The binder covers a largely hydrophobic patch of a bacterial addiction module toxin, where a phenylalanine-bearing loop meets neighboring strands and the end of the chain. The binder is a nanobody, numbered sequentially along its chain rather than by an antibody scheme. All structures and binding changes described here are computed predictions, not experimental observations.

Target sequence: MYQVKFTSAFKKSYKRIKKRGLEMALLDEVIEKLRLGQTLEEKYRDHELKGNFVGFRECHIKPDWLLIYLIEDDILTLTLADTGSHADLFKM

Starting nanobody: QVQLQESGGGLVQAGGSLRLSCAASGNTSSINIMGWYRQAPGKEREFVAGILDVSTEYADSVKGRFTISRDNAKNTVYLQMNSLKPEDTAVYYCAALVLRLDQTYWGQGTQVTVSS

Modelled complex:
């Protein structure tokens, strides 16, 4: 079981996609699975990121809806780094 | 930890072109997302173009006219601006997001002025 942290980027993206009317329950379900340390089902296409994102993971809430996150087992922390479409990730 | 320096701004006639550069220094390997933003007088800062790995995104107002690119060896991001219009007049800022630090770094901006 992990403690959940949110980046400022994640909070901004979350509010934006919520206003757009996306089904936030889908995101919340995945976050809860990650918080509990569960392995995500194959449909979420959970994987490690490379390059500038080393250490981060990405999963797909939907094909066009990403969740970028980081798990630090040594401090039992799940950091929600960003979410939304690629366009949403650029809206700083 | 990260410093950004924009260059390439100036005065240009409508229909002209400019190429902006944003050189990053410091802990550049930690940068996840880079982008260009602009702010005209009396208006809010708005997104122009961004790059994440090999994916790019553009504001609707600049699609087909502006191109963002990156040179990883030089830690530099470029914005090629073609077919410039007076409404493109603004201060253009480069920004970099470092997710591990929950930090956004901004350059000081470069003025672009498009005369009719």
């Amino acid at each position: 079981m992990y403690q959940v942290k949110f980046t400022s980027a994640f909070k901004k993206s979350y509010k934006r996609i919520k206003k757009r009317g996306l089904e936030m329950a889908l995101l919340d379900e995945v976050i809860e699975k990650l918080r509990l340390g569960q392995t995500l089902e194959e449909k979420y296409r959970d994987h490690e990121l490379k390059g500038n994102f080393v250490g981060f993971r990405e999963c797909h809430i939907k094909p066009d809806w990403l969740l970028i996150y980081l798990i630090e087992d040594d401090i039992l922390t799940l950091t929600l780094a960003d979410t939304g479409s690629h366009a949403d990730l650029f809206k700083m | 930890q990260v410093q950004l320096q924009e260059s390439g701004g100036g005065l240009v006639q409508a229909g002209g072109s400019l190429r902006l550069s944003c050189a990053a220094s410091g802990n550049t390997s930690s940068i996840n997302i880079m982008g260009w933003y602009r702010q005209a007088p009396g208006k809010e800062r708005e997104f122009v173009a961004g790059i994440l790995d090999v994916s790019t995104e553009y504001a609707d107002s600049v699609k087909g006219r502006f191109t963002i690119s990156r040179d990883n060896a030089k830690n530099t991001v470029y914005l090629q601006m073609n077919s410039l219009k007076p409404e493109d007049t603004a201060v253009y800022y480069c920004a970099a997001l470092v997710l591990r630090l929950d930090q956004t770094y901004w350059g000081q901006g470069t003025q672009v002025t498009v005369s009719s």

At the start, CDR1, CDR2 and the framework surround the target's C-terminal stretch, A87 to M92. CDR1 and CDR3 meet the target loop from N52 to F56, and CDR3 continues to target T7 and S8. Each variant is built on the current lead and compared with it.

## Variant 1: position 97

In the variant with L to I at position 97, the binder's predicted hold on the target is weaker. This CDR3 leucine packs against target M92, whereas the isoleucine variant cannot be placed with confidence. Isoleucine is equally hydrophobic but branches closer to the backbone, so shape may matter here.

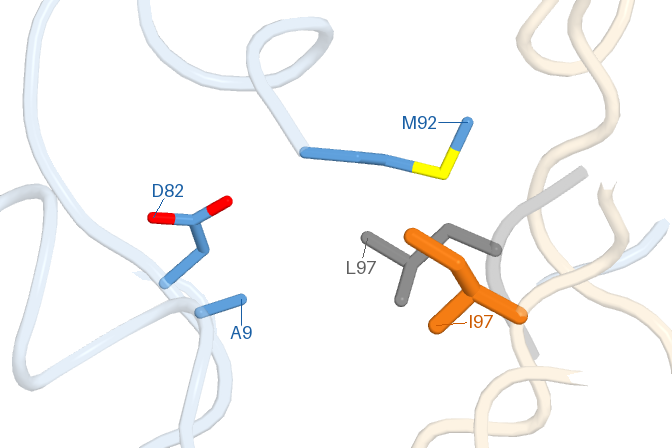
L to I at position 97 near target A9, D82 and M92, with the old side chain gray, the new one orange and target residues blue. Here and below, any dashes link polar atoms that lie close in one sampled model; only those that persist from model to model count as bonds in the text.

## Variant 2: position 32

The model suggests that N to S at position 32 greatly loosens binding. In CDR1, N32 hydrogen bonds to the backbone of target N52 and rests against target F53. The variant has no reliable pose, but serine is plausibly too short to do both jobs.

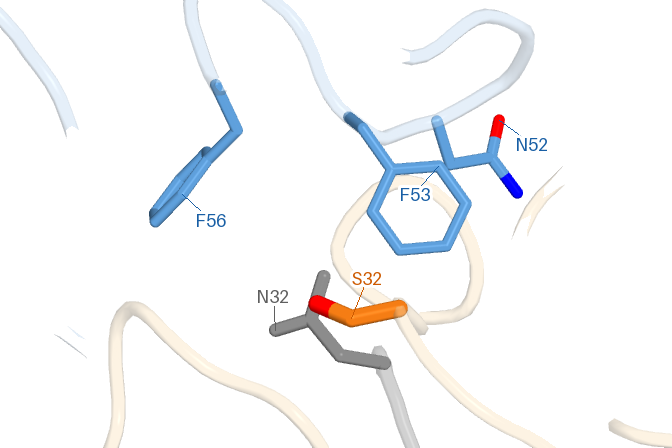
N to S at position 32, with target N52, F53 and F56.

## Variant 3: positions 55 and 57

With S to K at position 55 and E to Y at position 57, predicted binding falls sharply. In CDR2, S55 only grazes target H86 and F90, while E57 lies against target A87 and F90. Both replacements are larger and may crowd this edge, though without a dependable pose neither can be singled out.

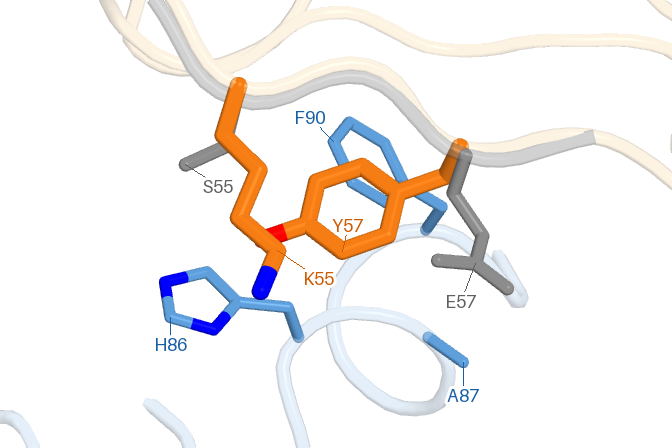
S to K at position 55 and E to Y at position 57, overlaid on the earlier pose near target H86, A87 and F90.

## Variant 4: position 50

G to F at position 50 is predicted to make the binder far less sticky toward the target. This CDR2 glycine makes slight contact with target F90, and the variant finds no convincing placement. An added ring may occupy space that target F90 needs.

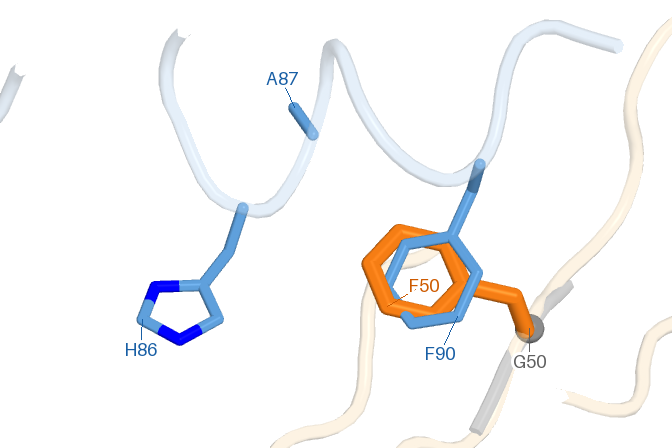
G to F at position 50, overlaid on the earlier pose near target H86, A87 and F90.

## Variant 5: positions 52 and 100

Consider L to I at position 52 with R to Y at position 100. Predicted affinity is much lower. The binder's L52 packs against target F53, L89 and F90, while R100 hydrogen bonds to the backbone of target V54 and lies along target F56 and L70. The variant's pose is uncertain, and either the altered branching or the missing arginine could be responsible.

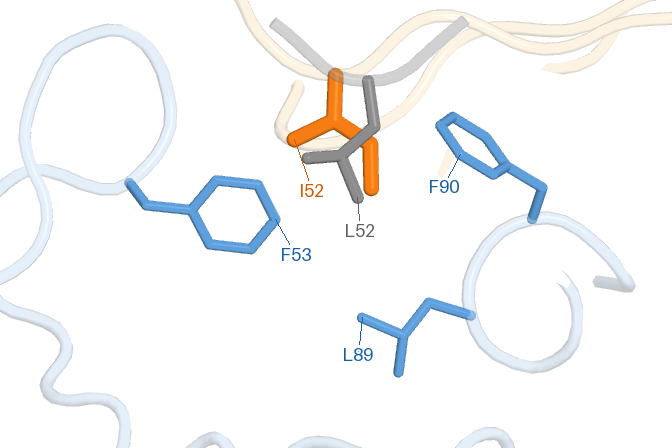
L to I at position 52, with target F53, L89 and F90.

## Variant 6: position 102

In the variant with D to Y at position 102, the computed hold is far weaker. D102 in CDR3 packs against target T7 and S8 and hydrogen bonds to both the side chain and backbone of that serine. No trustworthy pose emerges with tyrosine, which probably cannot reproduce the short carboxylate's bonding geometry.

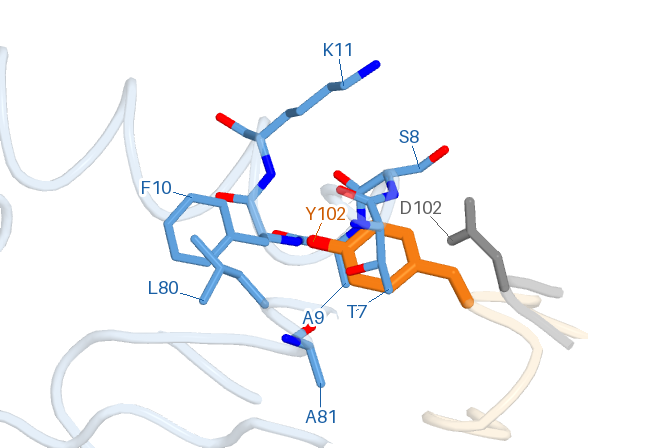
D to Y at position 102, overlaid on the earlier pose near target T7, S8 and A9.

## Variant 7: positions 33 and 100

Modeling suggests that I to L at position 33 with R to Y at position 100 loosens binding. I33 in CDR1 contacts target L89, F90 and M92, and the variant's new contacts are unresolved. Tyrosine at 100 has now appeared in two weaker variants, which casts suspicion on it without isolating its effect.

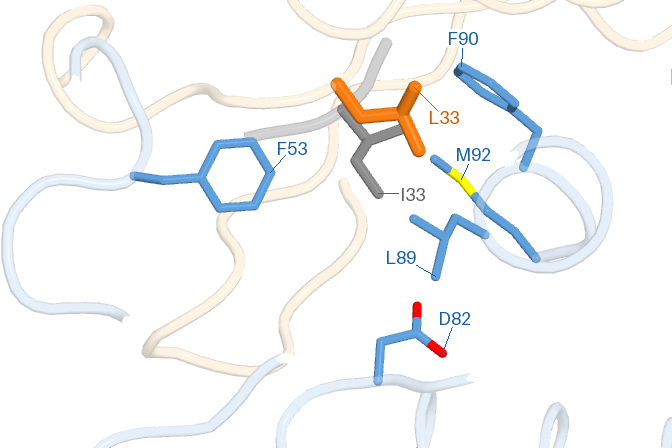
I to L at position 33, overlaid on the earlier pose near target F53, L89, F90 and M92.

## Variant 8: position 52

With L to K at position 52, predicted binding rises, and this variant becomes the current lead. Lysine keeps leucine's contacts with target F53 and F90 but leaves target L89. Its hydrocarbon stem can lie against aromatic rings while its charged tip may stay in water.

Nearby, the binder's I33 trades target L89 for target F53. In the framework, F47 gains target K91, and Y37 shifts its hydrogen bond from the backbone of target F90 to that of target M92. The benefit may therefore come from a reseating of the target's tail.

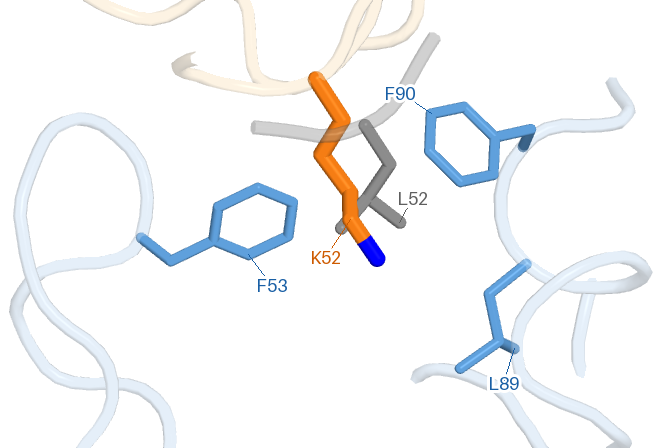
L to K at position 52, with target F53, L89 and F90.

## Variant 9: positions 33 and 99

I to K at position 33 with L to F at position 99 renders the binder much less sticky in the prediction. In the current lead, I33 touches target F53, F90 and M92, and L99 in CDR3 touches target F53, F56 and A81. The variant cannot be positioned reliably. Burying a charge among the nonpolar neighbors of position 33 could be costly, but the pair does not separate the two mutations.

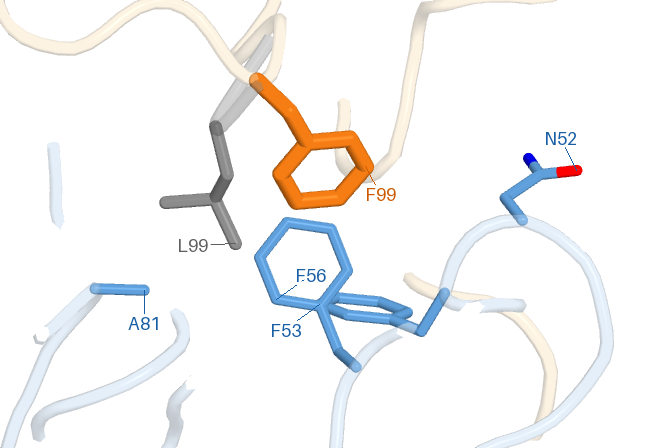
L to F at position 99, overlaid on the earlier pose near target F53, F56 and A81.

## Variant 10: positions 55 and 100

Take S to T at position 55 with R to W at position 100. Expected affinity drops steeply. In the current lead, S55 packs against target F90, while R100 only brushes target F56 and L70. With no credible pose for the variant, contacts do not explain the size of the loss, although this is another setback involving an aromatic at 100.

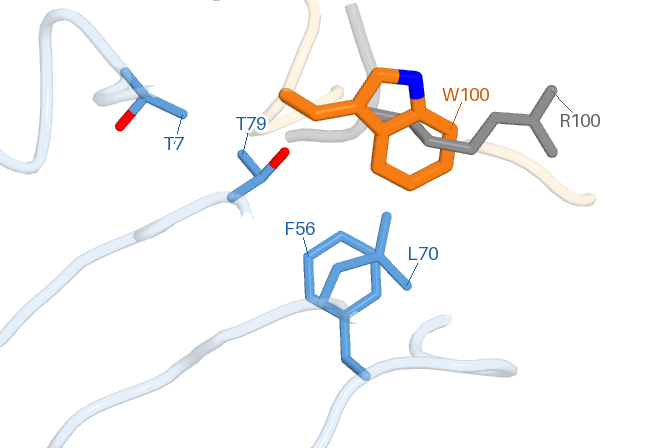
R to W at position 100, with target T7, F56, L70 and T79.

## Variant 11: positions 31 and 99

In the variant with I to T at position 31 and L to M at position 99, the modeled hold is weaker. Position 31 keeps its hydrogen bond to target N52, which uses the binder's backbone. Methionine retains target F53 and F56 but exchanges target A81 for I68, and the binder's R100 settles against target L70. These modest shifts do not clearly account for the decline.

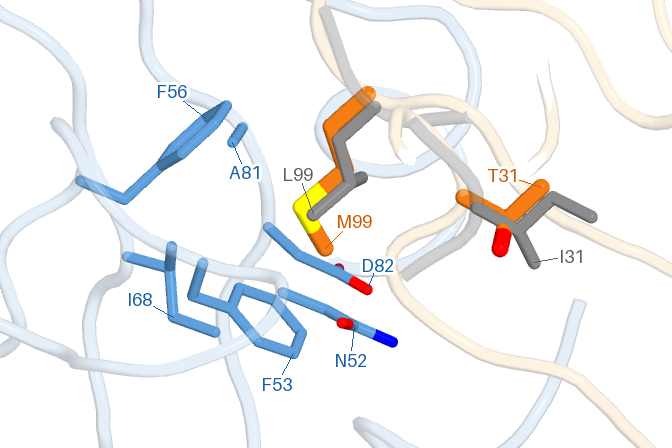
I to T at position 31 and L to M at position 99, with target N52, F53, F56, I68 and A81.

## Variant 12: positions 51 and 99

The modeled complex suggests that I to L at position 51 with L to F at position 99 tightens binding, so both enter the current lead. Either residue at 51, in CDR2, only skims target F90. F99 keeps target F53, F56 and A81 and adds target I68 and D82. Elsewhere, the binder's K52 gains target L89 and R100 gains target L70, while I33 loses target F53.

A ring filling this hydrophobic hollow more fully is a plausible explanation, though it is not tested alone. Its presence here also makes lysine at 33 the likelier culprit in variant 9.

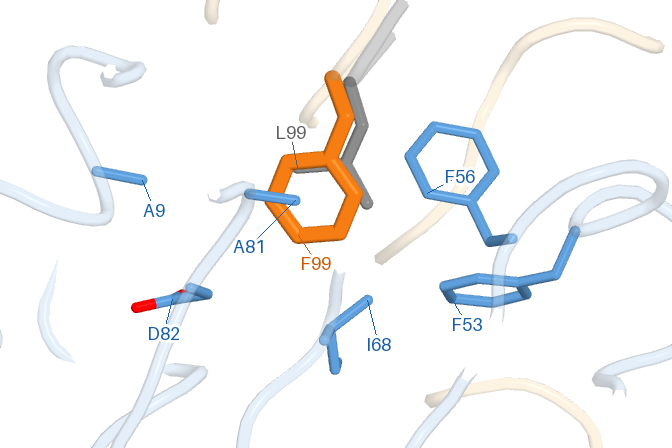
L to F at position 99, with target F53, F56, I68, A81 and D82.

## Variant 13: position 102

With D to L at position 102, computed binding falls a long way. Aspartate hydrogen bonds to target S8, which a leucine side chain cannot do, and the variant's pose is unreliable. Together with the tyrosine result, this suggests that the site needs a compact hydrogen bond acceptor.

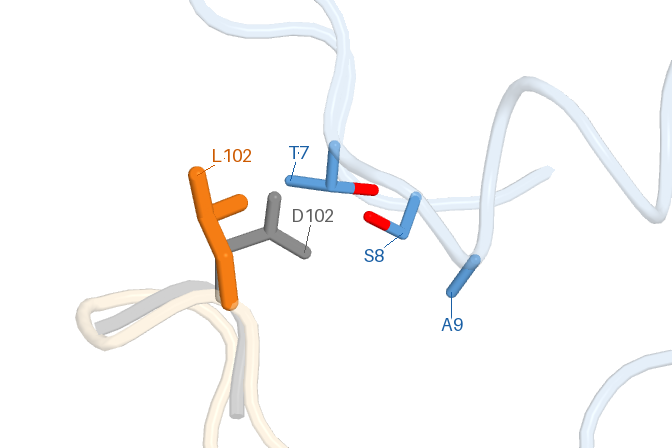
D to L at position 102, overlaid on the earlier pose near target T7, S8 and A9.

## Variant 14: positions 33 and 51

I to L at position 33 with L to I at position 51 makes the binder stickier in the model, and this becomes the current lead. L33 touches target F90 and M92 just as isoleucine does, the restored I51 still grazes target F90, and the binder's K52 loses target L89. The contacts offer no clear reason for the gain. Leucine at 33 is evidently acceptable in this setting, which points further toward tyrosine at 100 in variant 7.

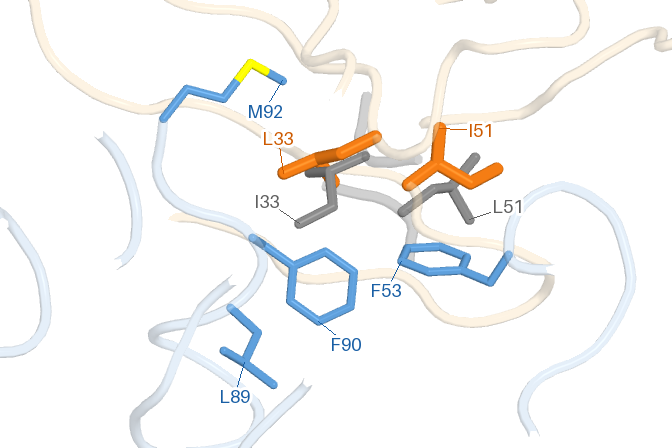
I to L at position 33 and L to I at position 51, with target F53, L89, F90 and M92.

## Variant 15: positions 51 and 52

Consider I to L at position 51 with K to L at position 52. Predicted affinity is greatly lowered. Position 51 remains marginal to target F90, and leucine at 52 still touches target F53 and F90. However, the binder's Y37 returns its hydrogen bond from target M92 to the backbone of target F90, F47 loses target K91, and N32 loses its backbone hydrogen bond to target N52. The framework changes reverse those of variant 8, supporting a role for lysine in seating the tail, though position 51 may contribute.

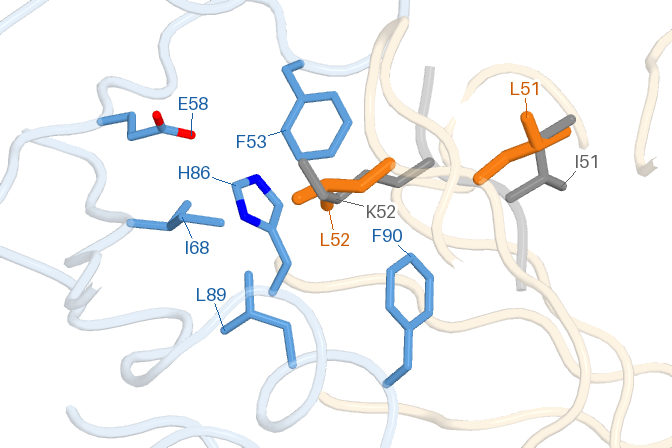
I to L at position 51 and K to L at position 52, with target F53, L89 and F90.

## Variant 16: positions 96 and 99

In the variant with A to F at position 96 and F to Y at position 99, the predicted hold is about the same, and the current lead stays. In CDR3, A96 lightly touches target M92, whereas F96 makes no consistent target contact. Y99 preserves phenylalanine's contacts, reaches target A9 and hydrogen bonds to target D82, while the binder's N32 loses its backbone bond to target N52. Gains and losses may cancel, or the new bond may merely repay the cost of taking a hydroxyl out of water.

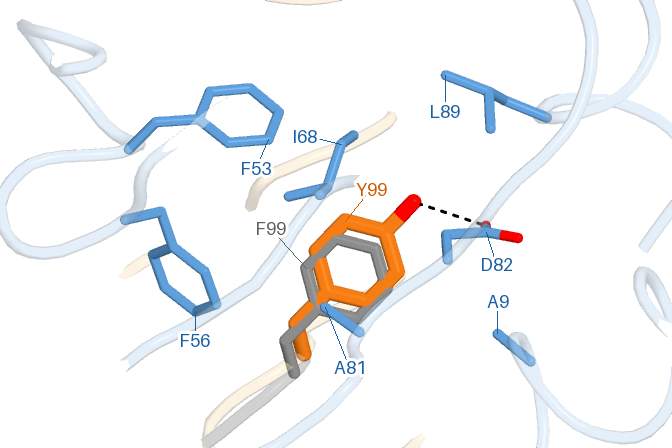
F to Y at position 99, with target A9, F53, F56, A81 and D82.

## What the predictions favor

The best design overall is variant 14, which carries I to L at position 33, L to K at position 52 and L to F at position 99. Its interface is modeled with confidence, and its predicted binding is far stronger than that of the start.

Final nanobody: QVQLQESGGGLVQAGGSLRLSCAASGNTSSINLMGWYRQAPGKEREFVAGIKDVSTEYADSVKGRFTISRDNAKNTVYLQMNSLKPEDTAVYYCAALVFRLDQTYWGQGTQVTVSS

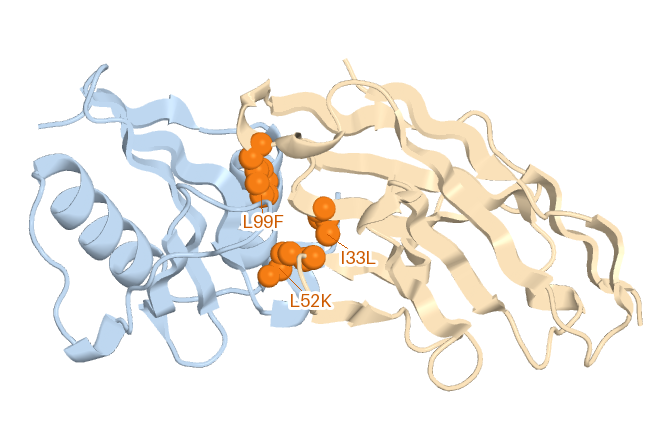
The final complex, with the target pale blue, the binder pale orange and side chains that differ from the start as orange spheres.

The predictions favor nonpolar packing around target F53, F56, F90 and M92. On the binder, that means an aromatic ring at 99, leucines at 33 and 97, and framework Y37 and F47 against the target's tail. Lysine at 52, lying against target F53 and F90, is the only improvement shown by a mutation made alone.

They also favor keeping the binder's polar anchors: N32 for target N52, D102 for target S8 and, less certainly, R100 for the backbone of target V54. Avoid bulk at 50, early branching at 97, a shorter side chain at 32, and tyrosine or leucine at 102. Charge at 33, aromatics at 100 and larger residues at 55 and 57 also look unfavorable, although that evidence comes only from paired mutations.